# A nanobody against the Sigma D regulator

The target is the Sigma D regulator from Oceanospirillales, or possibly one domain of it. The binding site is a largely helical surface that mixes acidic and hydrophobic side chains.

Target sequence: MLEKCNSAKERWGGVHKMIDGWLNERQQLIVQFCNLTASRPLDPDAAPLAEQLQGFCQVMMDYCSAGHFEIYEQLVAEAREFDDGGVEYASAVVPKLDALTGKCVDFNDRYDGSCTLEQLGKLPADLSLLGEILEERFQLEDQLIERLHTIHRETVTD

Starting nanobody: QVQLQESGGGLVAAGGSLRLSCAASGNSISKYIVGWYRQAPGKERELVASIFRSGRANYADSVKGRFTISRDNAKNTVYLAMASLKPEDTAVYYCAALGKSYYDRPPSDPETYDYWGQGTQVTVSS

Predicted structure:
């Protein structure tokens, strides 16, 4: 009895640490996004725009991939264990996150690598749209974490 | 186009510590996702730890709390600090790197990685 409660607490805590690491990566992504929107012409000694853009795309795709390959699977597995409607909730949300990832991939394909001057001229508008995509993504992810993981904290700690 | 060279393997008593190094040349290691894999005799290669370009790290359940992956961009090197070593940790340890921004396989799949080191032997005696 007590060992089962401790095991569940340890399992929940392990998933929570994984989510915390992921959300820290999100913060790095947000910082790099803000730097891209503010980089012109604020610092002539900053890394070339192409390097900044490549670095941003790399972290963005690391973040999205972690969601799909690691985080969502862990959240669904936890929701299935608690059997409280979370799996059904995830089945409605994850496809929306998949669609938003596709838009992030589209941005990555345009800007991860050499760009023409014409393409770089579109960057401010493309960043504005990407900001909206990321904001929607983060809102859905936060709701998914709350519904599938955070609400279980008191259940496993009591 | 990166070349990877592991070092730091050897024989260590159970409960001991060891630090592996994965030195990169030909490109900056900061551009790569880096994974440490291990392969015991007769077993498949398995992911031990990975470090993403953001610095986020993941660990296999069997090593969580005992191993730490880190990156030193100034030395162009990724480290695997191993503590509380067990005989079950005995294996050849490999580092691997992925340079693409987008990848369609999980980092736990060894086919995800494009570049591999030669491996370094770690032997934990009981």
């Amino acid at each position: 009895m007590l060992e089962k409660c401790n095991s569940a607490k340890e399992r929940w805590g392990g998933v929570h640490k994984m989510i915390d690491g992921w959300l820290n990566e999100r913060q790095q992504l947000i910082v790099q996004f803000c730097n891209l929107t503010a980089s012109r012409p604020l610092d002539p000694d900053a890394a070339p725009l192409a390097e900044q853009l490549q670095g941003f795309c790399q972290v963005m795709m690391d973040y999205c991939s972690a969601g799909h390959f690691e985080i969502y699977e862990q959240l669904v597995a936890e929701a299935r264990e608690f059997d409280d409607g979370g799996v059904e909730y995830a089945s409605a949300v994850v496809p929306k996150l998949d669609a938003l990832t596709g838009k992030c991939v589209d941005f990555n394909d345009r800007y991860d690598g050499s760009c023409t001057l014409e393409q770089l001229g579109k960057l401010p508008a493309d960043l504005s749209l990407l900001g909206e995509i990321l904001e929607e993504r983060f809102q859905l992810e936060d709701q998914l974490i709350e519904r599938l993981h955070t609400i279980h904290r008191e259940t496993v700690t009591d | 186009q990166v070349q990877l060279q592991e070092s730091g393997g050897g024989l260590v008593a159970a409960g001991g510590s060891l630090r592996l190094s994965c030195a990169a040349s030909g490109n900056s290691i900061s551009k790569y996702i880096v994974g440490w894999y291990r392969q015991a005799p007769g077993k498949e290669r398995e992911l031990v730890a990975s470090i993403f370009r953001s610095g986020r790290a993941n660990y296999a359940d069997s090593v969580k709390g005992r191993f730490t992956i880190s990156r030193d961009n100034a030395k162009n090197t990724v480290y695997l600090a191993m503590a509380s070593l067990k005989p079950e940790d005995t294996a050849v340890y490999y580092c691997a790197a992925l340079g693409k921004s987008y990848y369609d396989r999980p980092p736990s799949d060894p086919e995800t990685y494009d570049y591999w080191g030669q491996g370094t032997q770690v032997t934990v005696s009981s």

Numbering runs sequentially along each chain, not by an antibody scheme. At the start, the binder's CDR1 and CDR2 loops meet target Asp62, and CDR2 also reaches Glu25 and Glu70. CDR3 lies along target Met61, Ser65 and Phe69.

All structures and effects on binding here are computed predictions, not laboratory measurements. Each trial mutates the best design so far, called the reference, and is compared with it.

## The CDR2 and CDR3 contacts

Q: Following F52I in CDR2 and Y103F in CDR3, how does predicted binding compare with the starting design?

A: It is far worse. In the reference, binder Phe52 rests against target Asp62, and binder Tyr103 against target Ser65. The mutations remove a ring from one and a hydroxyl from the other. The variant has no reliable modelled placement, and neither mutation can be singled out.

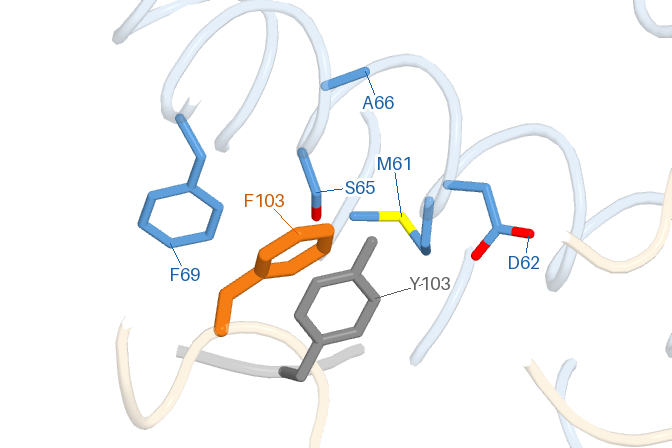
Y103F overlaid on the earlier pose near target Asp62, Ser65 and Phe69, with the old side chain gray, the new one orange and target residues blue. In every panel, a dashed line is a polar contact in that particular model; only those that persist from model to model count as bonds in the text.

Q: Does S54R, in CDR2, sacrifice predicted binding strength?

A: Yes, a great deal. Binder Ser54 nestles against target Glu25, hydrogen-bonds to it, and makes a backbone hydrogen bond with target Gln28. Arginine might seem a natural partner for glutamate, but no dependable pose emerges. The spot may be too tight for so long a side chain.

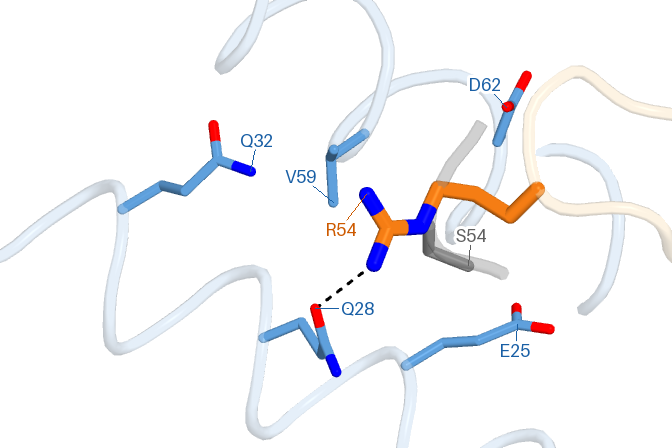
S54R near target Glu25, Gln28 and Asp62.

Q: Y102W with P106I, both in CDR3: keep or toss, going by predicted binding?

A: Toss; it worsens greatly. Binder Tyr102 lies against target Met61, and binder Pro106 against target Phe69. With both replaced, the binder's position becomes uncertain. A larger ring could crowd the interface and losing proline could loosen the loop, but the trial cannot separate these possibilities.

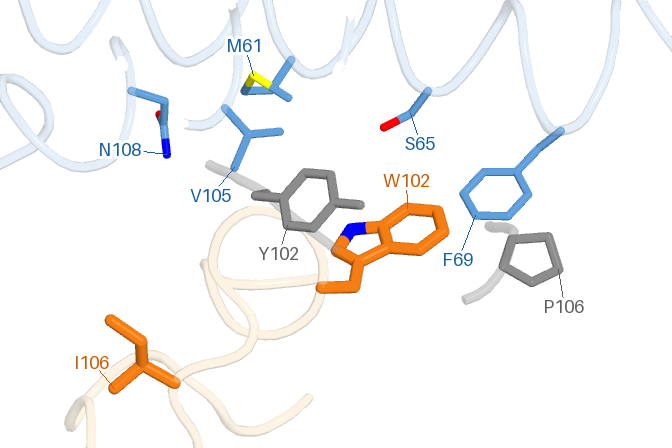
Y102W and P106I overlaid on the earlier pose near target Met61, Ser65 and Phe69.

## CDR3 beside the target's Phe69

Q: If I may ask, does Y103M reduce the binder's predicted hold on the target?

A: No, the hold becomes firmer, and this variant becomes the reference. Binder Tyr103 lay against target Ser65. Methionine keeps that contact, adds a backbone hydrogen bond with the serine, and reaches target Phe69. Its flexible, unbranched chain probably follows the helix better than a rigid ring, outweighing binder Arg56's lost contact with target Gly21.

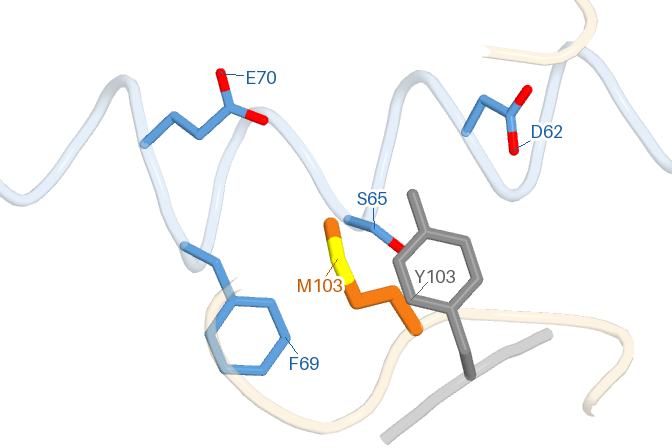
Y103M near target Ser65 and Phe69.

Q: Relative to the reference, would R105Y be expected to raise or lower binding?

A: Lower it, most likely by a lot. Binder Arg105 only grazes target Phe69. Tyrosine could in principle stack on that ring, yet the variant finds no convincing pose. So faint an original contact does not explain the loss.

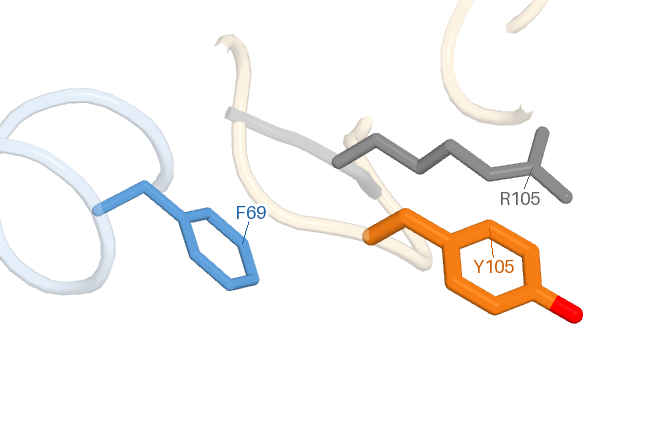
R105Y near target Phe69.

Q: Pick the word for the D104Y variant's predicted binding: stronger or weaker?

A: Weaker, by a wide margin. Binder Asp104 also just brushes target Phe69, and again a tyrosine leaves the complex without a trustworthy model. The aspartate may help shape CDR3, though its target contacts give no evidence of that.

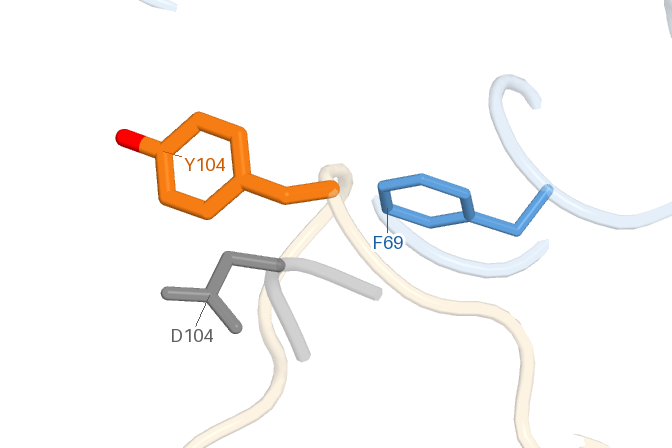
D104Y overlaid on the earlier pose near target Phe69.

## Around the target's Asp62, and along CDR3

Q: Following I33Y in CDR1, how does predicted binding compare with the reference?

A: It is comparable, and the reference stays. Binder Ile33 leans on target Asp62. Tyrosine does too, while hydrogen-bonding to target Asp62, Ser65 and the Met61 backbone. However, the pose shifts: binder Pro107 gains contact with target Phe69, but binder Ser54 loses its hold on target Glu25, and binder Asn58 its hydrogen bond to target Glu70. Gains and losses appear to cancel.

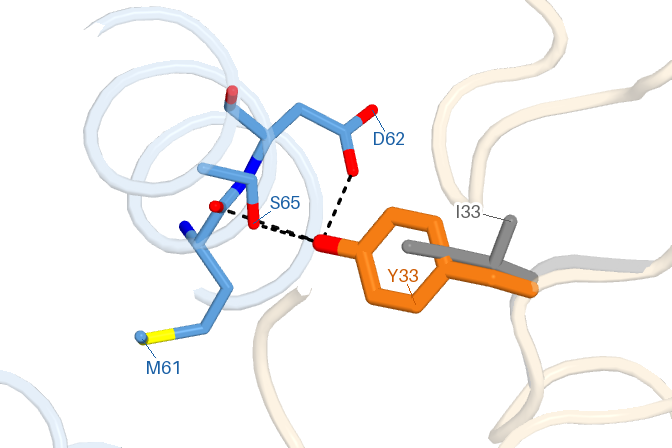
I33Y near target Met61, Asp62 and Ser65, with the old binder overlaid on the new pose.

Q: Does D104E, in CDR3, sacrifice predicted binding strength?

A: Yes, strength falls. Glutamate keeps the negative charge and adds one methylene, and it skims target Phe69 just as aspartate does. The contacts do not account for the drop. Together with D104Y, it suggests that the loop prefers a short side chain here.

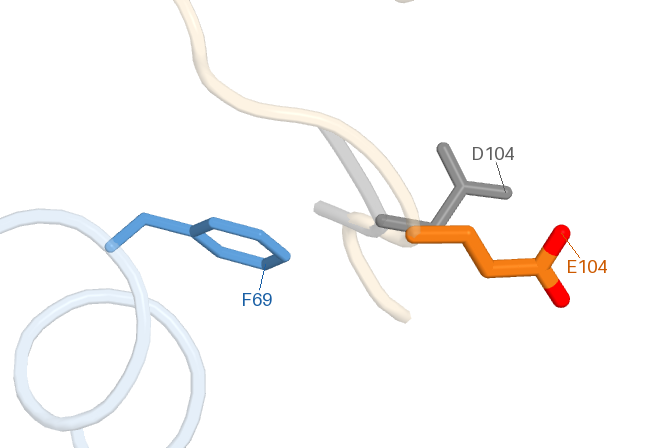
D104E near target Phe69.

Q: S101T, in CDR3: keep or toss, going by predicted binding?

A: Keep; binding improves, making this the new reference. In the Y103M design, binder Ser101 has only glancing contact with target Met61, Asn108 and Asp112. Threonine settles against target Met61 and hydrogen-bonds to target Asp62, so a methyl beside a hydroxyl seems to suit this mixed nonpolar and acidic patch. Elsewhere, binder Arg56 regains target Gly21, while binder Arg53 loses a backbone hydrogen bond with target Asp62.

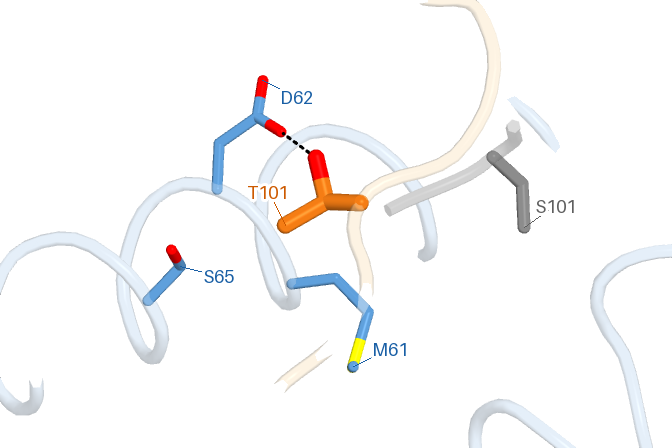
S101T near target Met61, Asp62 and Ser65, with the old binder overlaid on the new pose.

Q: May I ask whether G99Q, in CDR3, reduces the predicted hold?

A: No, the hold is about the same, and the reference is unchanged. Binder Gly99 is at the fringe of target Gln58, and glutamine gets no more involved. There seems to be room for a side chain here, but little for it to grip.

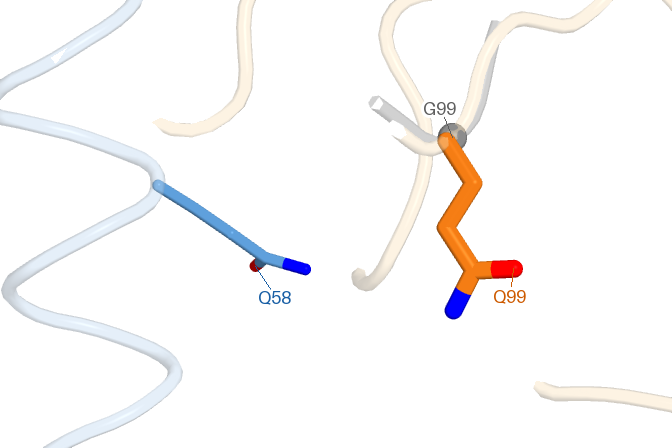
G99Q near target Gln58.

Q: Relative to the reference, would T101Y be expected to raise or lower binding?

A: Lower it, most likely sharply. Tyrosine forfeits binder Thr101's hydrogen bond to target Asp62 and hardly reaches target Met61. Binder Arg53 recovers its backbone hydrogen bond with target Asp62, and binder Pro107 meets target Phe69, but these do not compensate. The ring is probably too large to sit where threonine does.

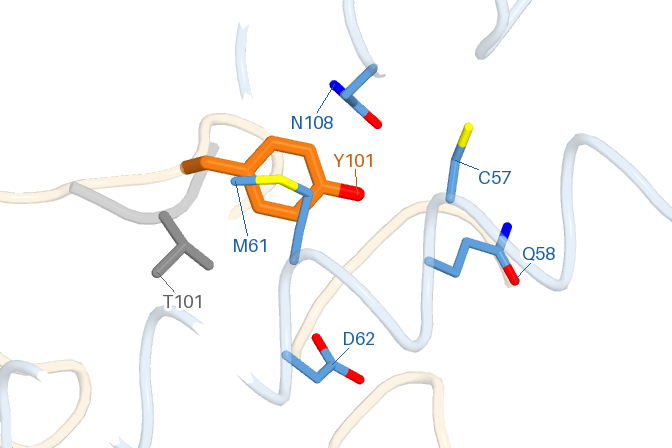
T101Y near target Gln58, Met61 and Asp62, with the old binder overlaid on the new pose.

## CDR2 and the acidic patch

Q: Which word fits the F52N variant's predicted binding: stronger or weaker?

A: Weaker. Binder Phe52 packs against target Asp62, whereas asparagine hydrogen-bonds to target Glu25 instead. Binder Pro107 picks up target Phe69, but binder Ile33 leaves target Asp62, and binder Ser54 loses its backbone hydrogen bond with target Gln28. The ring may brace neighbouring contacts in a way a small polar group cannot.

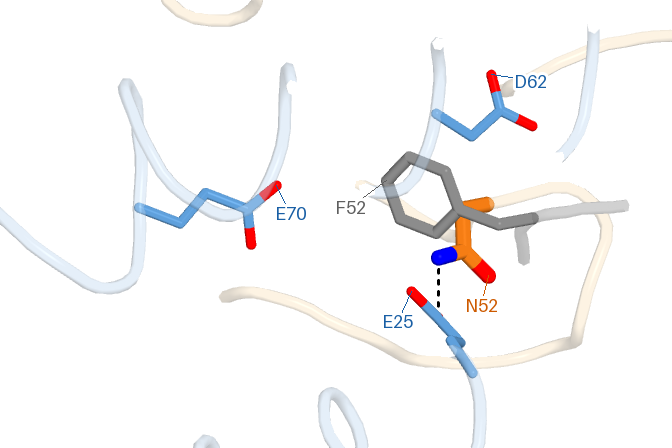
F52N near target Glu25, Asp62 and Glu70.

Q: Following R53T, how does predicted binding compare with the reference?

A: It is much worse. Binder Arg53 lies along target Gln58 and forms a salt bridge with target Asp62. Threonine keeps the Gln58 contact but, being short and neutral, cannot make the bridge. With no other contact changes, that charge pair is the likely reason.

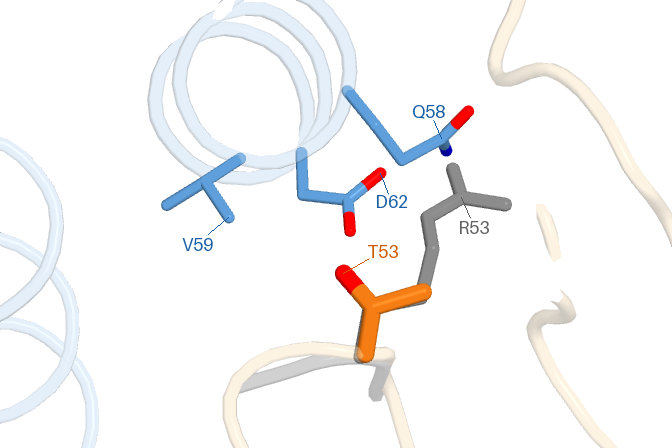
R53T near target Gln58, Val59 and Asp62.

## The helical face under CDR3, and its surroundings

Q: Does M103W sacrifice predicted binding strength?

A: Yes, heavily. In the current reference, binder Met103 sits among the target's Met61, Cys64, Ser65, His68 and Thr101. Tryptophan adds target Val105 but gives up Cys64 and Ser65. Its broad, rigid ring apparently cannot tuck as closely against that helix.

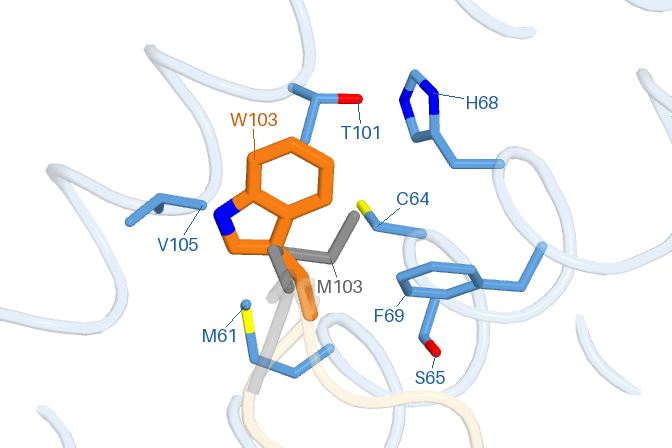
M103W among target Met61, Cys64, Ser65, His68, Thr101 and Val105.

Q: M103Y, which restores the original residue: keep or toss, going by predicted binding?

A: Toss; it falls steeply. Of methionine's partners, tyrosine retains only the target's His68 and Thr101, losing Met61, Cys64 and Ser65. This agrees with Y103M and M103W: the hollow seems to favor a slim, flexible chain over a ring.

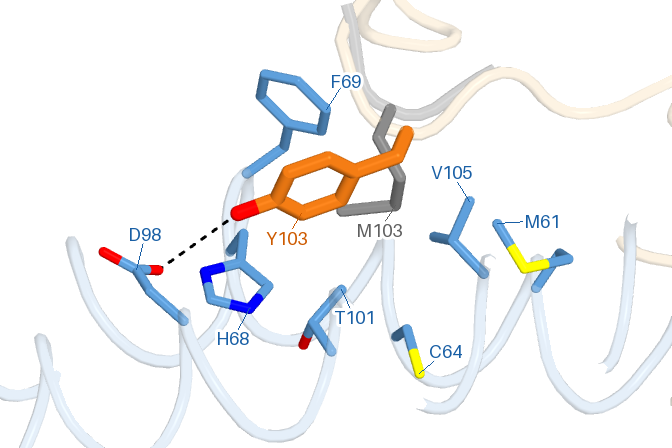
M103Y near target Met61, Cys64, His68 and Thr101.

Q: If you don't mind my asking, do G99Q and R105K together reduce the predicted hold?

A: No, it becomes firmer, and both CDR3 mutations enter the reference. Before and after, binder position 99 only skirts target Gln58, and position 105 target Phe69. Binder Arg56 even loses its salt bridge with target Glu70, so these contacts do not explain the gain. G99Q alone made little difference, which points to R105K or the combination, but R105K is not tested alone.

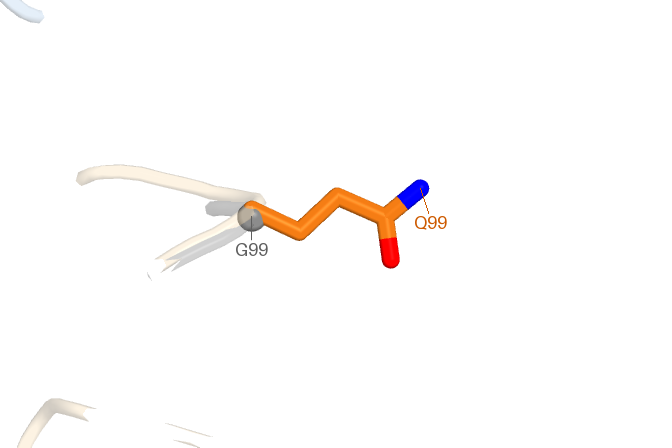
G99Q, with no target residue close enough to be drawn.

Q: Relative to the reference, would F52L with Y102F be expected to raise or lower binding?

A: Lower it, most likely by a lot. Leucine abandons binder Phe52's contact with target Asp62 and merely brushes target Glu25. Binder Tyr102 by now only grazes target Phe69, and phenylalanine adds just a faint touch on target Ser65.

Binder Arg56 regains its bridge to target Glu70, but other links go: binder Ile33 to target Asp62, Ser54 to target Gln28, and Asn58 to target Glu70. The pattern resembles F52N, though either mutation could contribute.

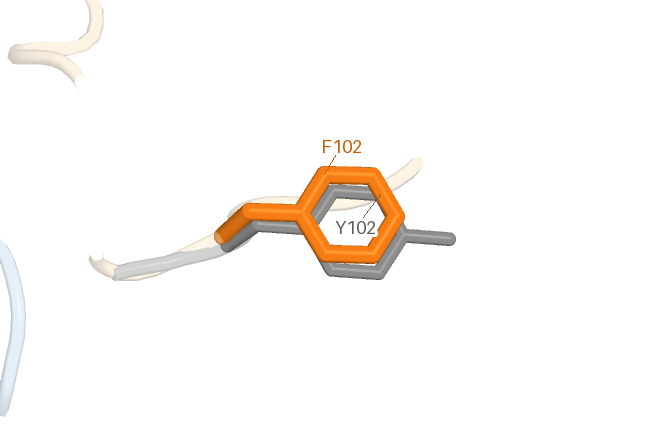
Y102F, with no target residue close enough to be drawn.

## What this target wants from a binder

The best design overall carries G99Q, S101T, Y103M and R105K. It is predicted to bind far better than the start, with a confidently modelled interface.

Final nanobody: QVQLQESGGGLVAAGGSLRLSCAASGNSISKYIVGWYRQAPGKERELVASIFRSGRANYADSVKGRFTISRDNAKNTVYLAMASLKPEDTAVYYCAALQKTYMDKPPSDPETYDYWGQGTQVTVSS

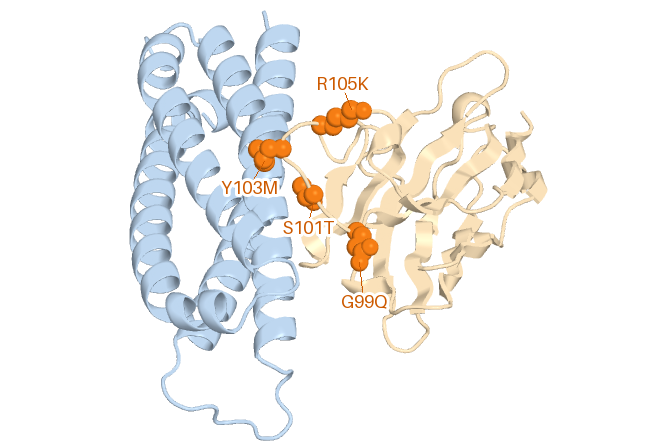
The final complex, with the target pale blue, the binder pale orange and side chains that differ from the start as orange spheres.

The predictions favor a binder that surrounds target Asp62. Arginine at binder position 53 supplies a salt bridge, threonine at 101 supplies a hydrogen bond while resting on target Met61, and Ile33 and aromatic Phe52 pack alongside. At binder position 103, they favor flexible, hydrophobic methionine for the hollow formed by the target's Met61, Cys64, Ser65, His68 and Thr101.

Around that core, the favored design holds target Glu25 with a small, polar Ser54 and a positive Arg56. Binder Asn58 hydrogen-bonds to target Glu70, Lys100 pairs with target Asp112, and Pro106 rests on target Phe69, though the contributions of Arg56, Asn58, Lys100 and Pro106 are not tested individually. At the edge, the predictions favor keeping binder Asp104, and pairing Gln99 with Lys105.

They disfavor tyrosine at binder positions 101, 104 and 105, large rings at 103, arginine at 54, glutamate at 104, and giving up Arg53 or Phe52. A new hydrogen bond is no guarantee of better predicted binding when existing contacts are lost in exchange.